# Designing a minibinder against a Lactobacillus XkdX family protein

The starting design is a 93-residue helical minibinder that rests mainly its first two helices against the target, an XkdX family protein from Lactobacillus.

Target: MLNFDFVFVPFDLTPLYESTVQQYRWGWFGKDYLKSQVDAGLLPAKYYEEATGEKYEKADKKTSTKAN

Starting design: SNSDEEEVERLKNRLLALLRMAWLYIQKKAEEEGDEELIEDFKDTFIALLETTDSDLLRRLAEEYIARFQEAAKNGDAEELAKLAIEFMKEFQ

On binder helix 1, M21 and L24 cover a nonpolar patch at target F11, P15 and L16, while N13 and R20 make hydrogen bonds and R14 forms a salt bridge. Helix 2 lies against target W28, F29 and Y33. Every structure and outcome here comes from computer prediction, with nothing measured at the bench.

Each step modifies the working design, meaning the best so far. Residues belong to the binder unless marked as the target's.

## Step 1: R14->L, L50->V, Q70->A

R14 pairs with target D5, L50 rests on target Y33, and Q70 grazes target D5 and V7. Predicted binding is diminished, and the working design stays. No reliable pose emerges, so losing the salt bridge and shortening L50 are only possible causes.

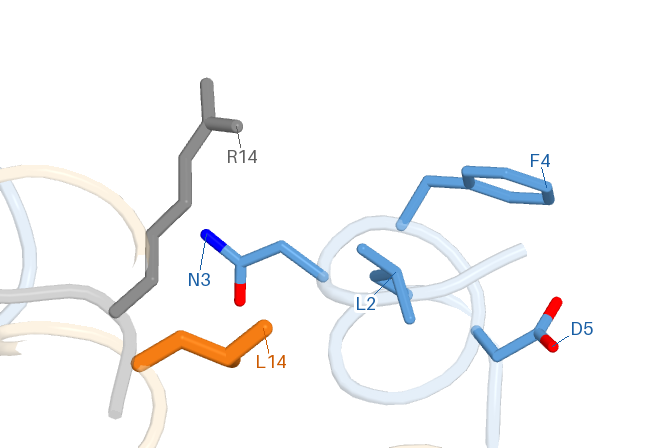
R14->L near target F4 and D5, with the old side chain gray, the new one orange and target residues blue. Dashes in these pictures mark polar contacts in a single prediction; the text counts only contacts that most of the models share.

## Step 2: A17->F

A17, on helix 1, only brushes target Q37 and L42. The replacement is classed as strongly affinity-enhancing in the prediction, and it enters the working design.

F17 reaches target F4, F6, L16 and L42, and F46 gains contact with target W28. The ring probably fills a hydrophobic space that alanine's methyl group leaves empty.

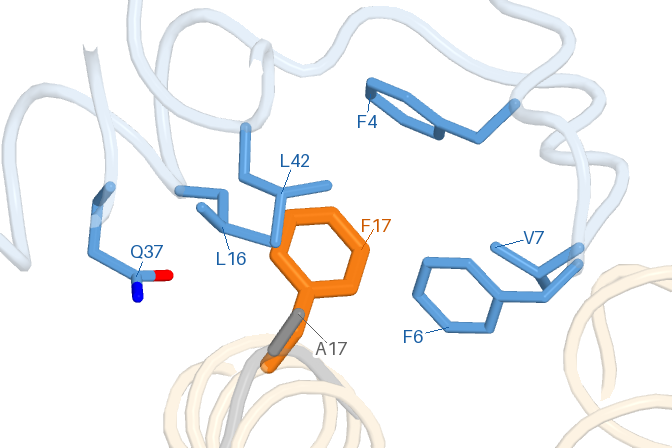
A17->F among target F4, F6, L16 and L42.

## Step 3: E9->K, N13->P, L16->A

E9 has no lasting target contact, N13 hydrogen-bonds to target Q37, and L16 leans on target Y33. Modelled in complex, this variant seems a weaker binder and is dropped.

P13 meets target S36 and has a backbone hydrogen bond to target Q37, A16 still reaches target Y33, and K9 stays clear. M21 loses target F11. Proline may disturb helix 1, but the three effects cannot be separated.

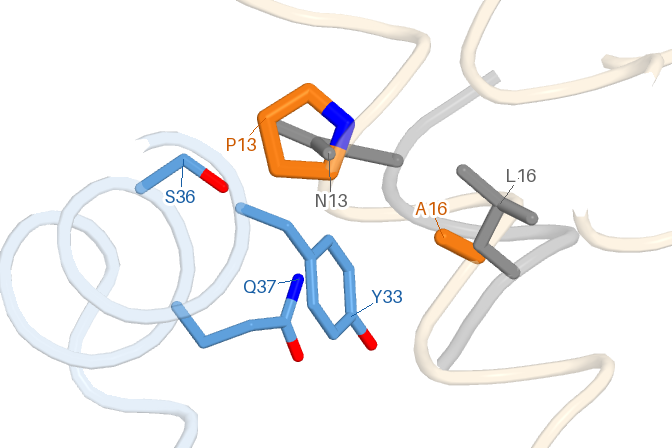
N13->P and L16->A beside target Y33, S36 and Q37.

## Step 4: K74->R

K74, on helix 3, skims target F8 and P10. The replacement is expected to leave the complex about as strong, so lysine stays. Arginine skims the same pair, plausibly because one long, positive side chain serves much like another at this edge.

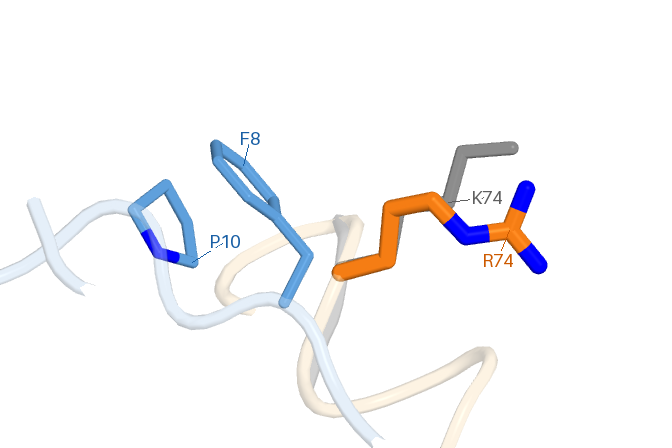
K74->R near target F8 and P10.

## Step 5: F46->N

F46, on helix 2, sits against target W28, F29 and Y33. Predicted binding is greatly diminished, and F46 stays. The variant has no dependable pose. A small polar amide is probably a poor substitute for a ring among three aromatic neighbours.

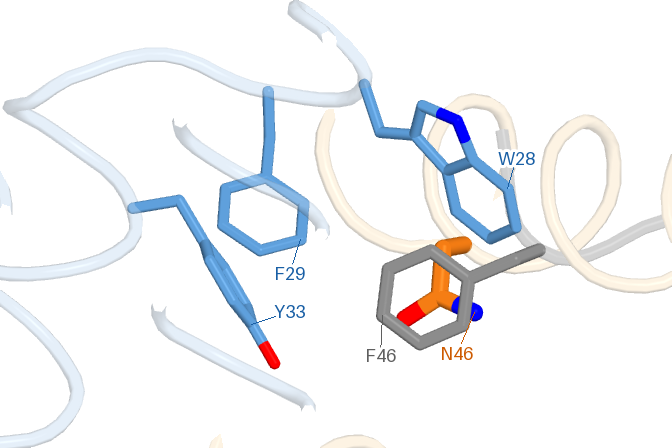
F46->N with target W28, F29 and Y33.

## Step 6: E9->K, R14->L, R20->N

E9 is off the interface, R14 now lies on target F6, and R20 hydrogen-bonds to target T20 and Q37. The set is predicted to be affinity-enhancing, and all three replacements join the working design.

N20 hydrogen-bonds to target T20 and Q23, and N13 gains a backbone bond to target Q37. L14 just grazes target L42, K9 has no steady partner, and F17 loses target F4 and F6. The compact amide may suit this polar patch better than arginine, though no replacement can take sole credit.

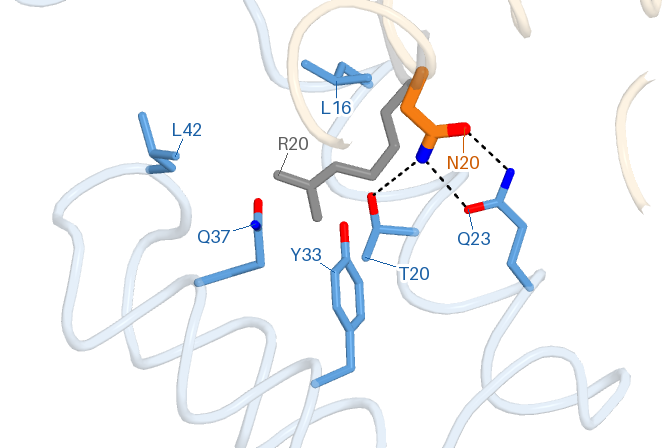
R20->N near target T20, Q23 and Q37.

## Step 7: L11->M, L14->M, L50->E

L11 has no regular target contact, L14 grazes target L42, and L50 rests on target Y33. The modelled variant appears to bind more weakly and is set aside.

M11 picks up target L2 and F4, M14 remains marginal, and E50 still meets target Y33, while N13 loses a hydrogen bond to target Q37. That loss, or a charge beside the aromatic ring, could outweigh the added packing.

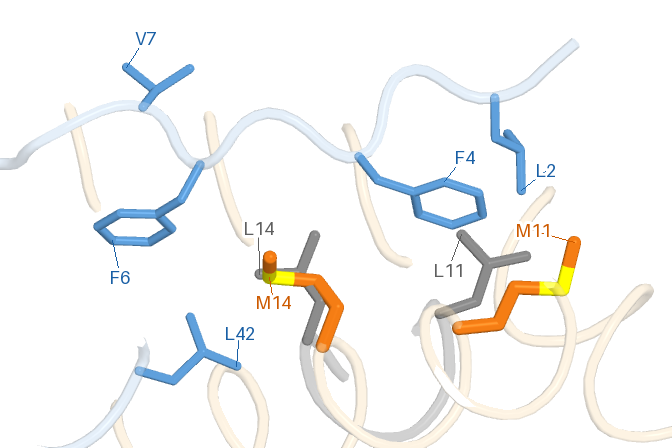
L14->M and L11->M near target L2, F4 and L42.

## Step 8: N13->P

N13 hydrogen-bonds to target S36 and Q37, with a backbone bond to the latter as well. The replacement is expected to weaken the complex, so N13 stays.

Proline keeps only the backbone bond, and N20 loses its bond to target T20. Proline has no side-chain hydrogen-bonding groups and fits helices poorly, which may also bear on step 3.

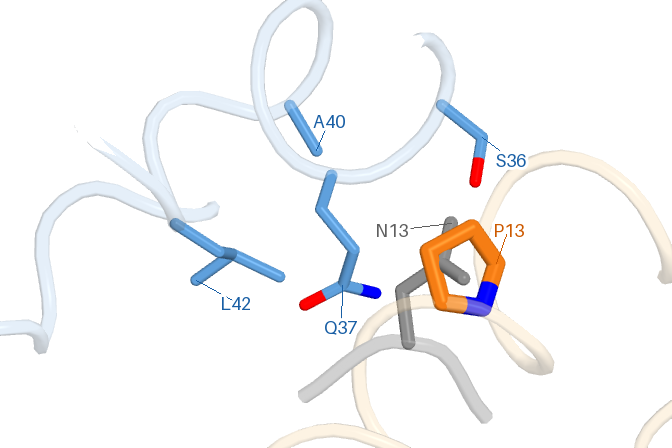
N13->P beside target S36 and Q37.

## Step 9: S3->Q, L24->N, F42->K

S3 is away from the target, L24 covers target P15, and F42 presses on target W28. Predicted binding falls sharply, and none is kept.

Q3 stays away, N24 hardly reaches target P15 and L16, and K42 has no steady contact. W23 also loses target W26 and W28. Making two hydrophobic contacts polar is the likely cost, though their shares are unknown.

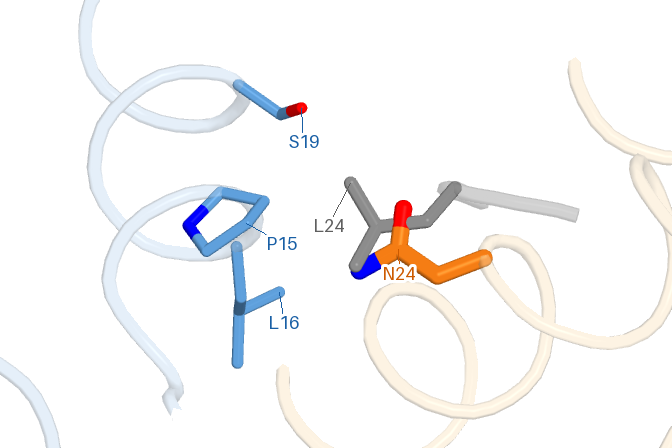
L24->N near target P15, L16 and S19.

## Step 10: E63->Y

E63, on helix 3, has no consistent target partner. The prediction classes the replacement as roughly affinity-neutral, and E63 stays. Tyrosine reaches target L2, and F17 regains target F6, but contacts near the target's N-terminus seem to add little here.

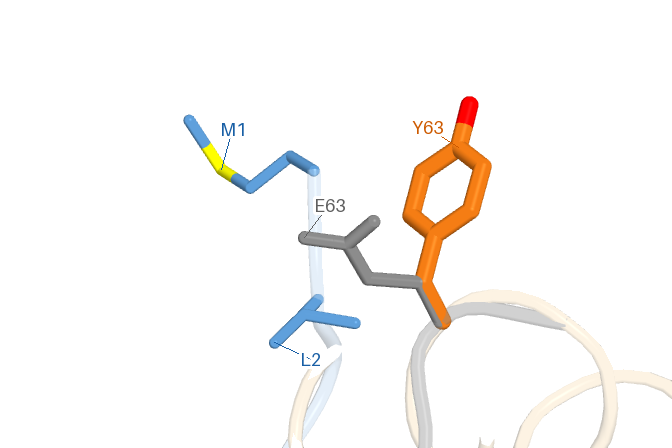
E63->Y near target M1 and L2.

## Step 11: L18->Y, K43->R, E63->R

K43 lies along target W28, while L18 and E63 make no steady target contact. In the model this variant looks like a weaker binder, and it is dropped. R43 still lies on target W28 and the other two remain clear, so the contacts do not explain the decline.

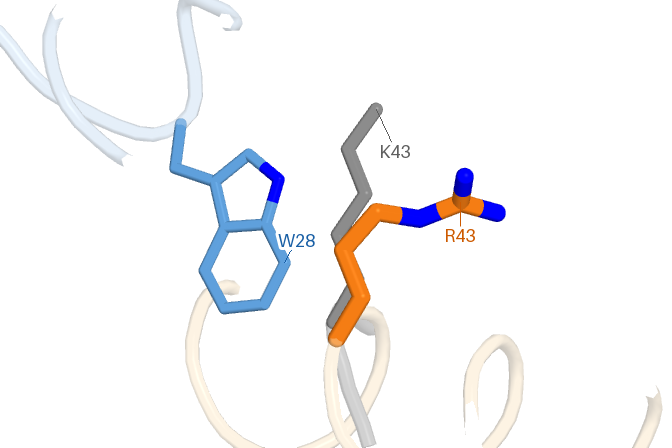
K43->R beside target W28.

## Step 12: M21->V, W23->L, A73->F

M21 touches target F11 and L16, W23 meets target W26 and W28, and A73 brushes target P10 and F11. The set is expected to weaken the complex greatly and is not kept.

V21 loses target F11, L23 loses target W26, and N20 loses its bond to target T20. F73 gains target V9, which apparently cannot offset the shrinking of two central side chains, although its own effect is unknown.

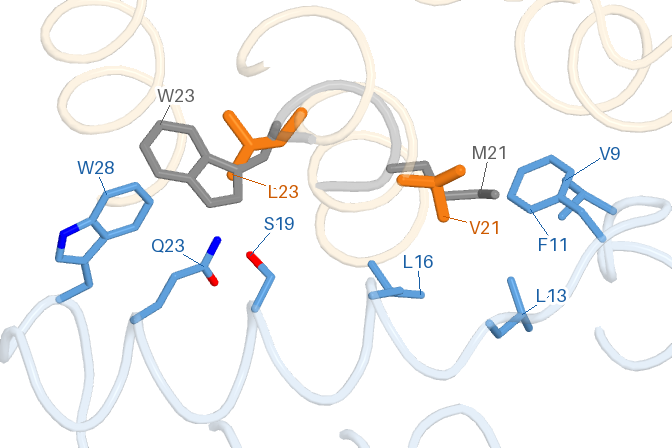
W23->L and M21->V near target F11, L16 and W28.

## Step 13: L18->Y

L18 has no stable contact with the target. Predicted binding is diminished, so leucine stays.

Tyrosine makes no steady contact either, though L14 settles onto target L42. The cause may lie in the binder's own packing, which these contacts cannot show. This replacement could account for the decline in step 11.

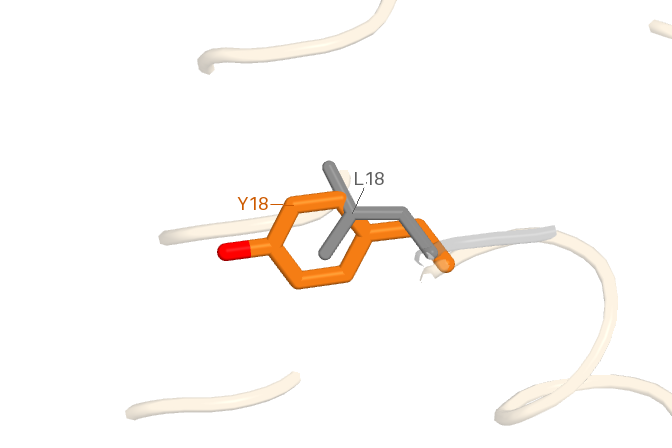
L18->Y with the old binder overlaid on the new pose and no target residue close enough to draw.

## Step 14: K74->R

In the current working design, K74 only grazes target P10. The replacement is predicted to be about affinity-neutral and is not adopted. R74 brushes target F8 and P10, and N13 adds packing against target S36. As in step 4, the position seems too peripheral to matter much.

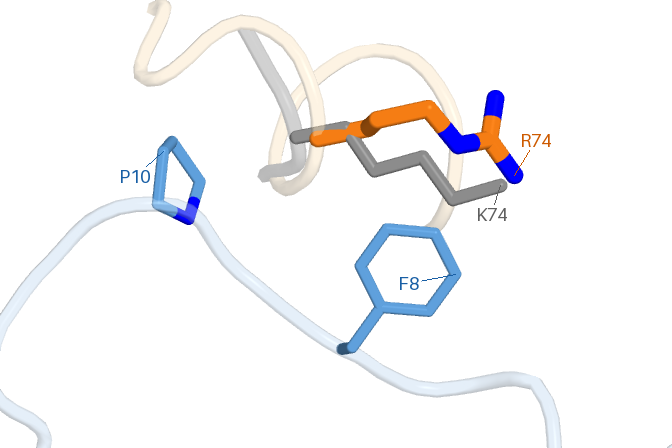
K74->R beside target F8 and P10.

## Step 15: E7->D, F46->M, L50->R

E7 is off the interface, F46 spans target W28, F29 and Y33, and L50 touches target Y33. The modelled variant seems to bind less well and is dropped.

D7 stays clear, R50 reaches target F29 and Y33, and M46 retains only target F29. Alongside step 5, this suggests that position 46 benefits from a broad ring, though methionine is not tested alone.

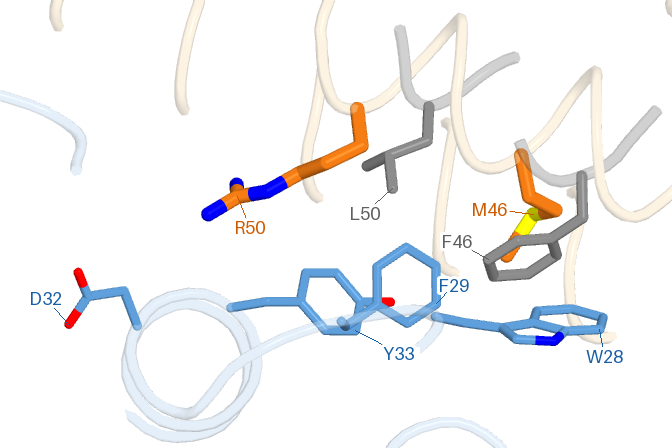
F46->M and L50->R near target W28, F29 and Y33.

## Step 16: K74->Y

K74 makes only glancing contact with target P10. The replacement is expected to leave binding essentially unchanged, and lysine stays. Tyrosine skims target F8, V9 and P10, apparently burying too little surface to help.

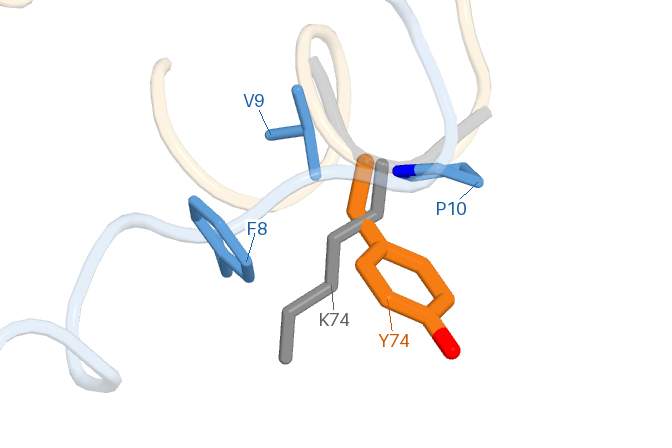
K74->Y near target F8, V9 and P10.

## The final design

The best design is the one from step 6, carrying E9->K, R14->L, A17->F and R20->N. It is predicted to bind far better than the start, with a confidently modelled interface.

Final design: SNSDEEEVKRLKNLLLFLLNMAWLYIQKKAEEEGDEELIEDFKDTFIALLETTDSDLLRRLAEEYIARFQEAAKNGDAEELAKLAIEFMKEFQ

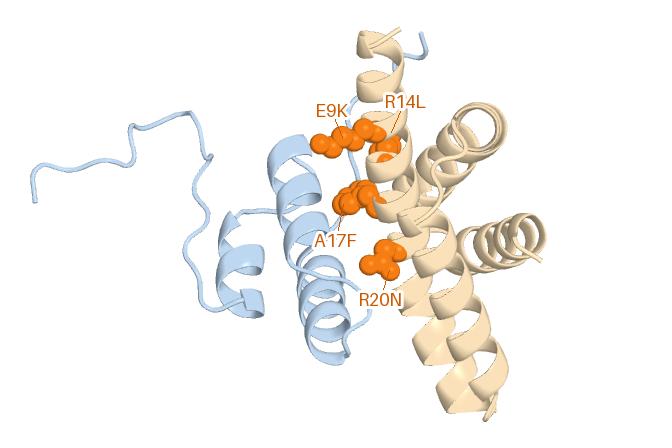
The final complex, with the target pale blue, the binder pale orange and side chains that differ from the start as orange spheres.

## What this target wants

The predictions most clearly favor phenylalanine at 17, against target L16 and L42, and at 46, against target W28, F29 and Y33. Evidence from combined replacements also supports keeping substantial hydrophobic side chains at M21, W23, L24, F42 and L50.

The target's polar patch appears to suit asparagines, with N13 bonding to target S36 and Q37, and N20 to target T20 and Q23. N20, however, is only tested alongside other replacements.

The predictions argue against proline at 13, tyrosine at 18, and making the hydrophobic contacts smaller or more polar. Extra peripheral contacts from positions 63 and 74 bring no clear predicted gain.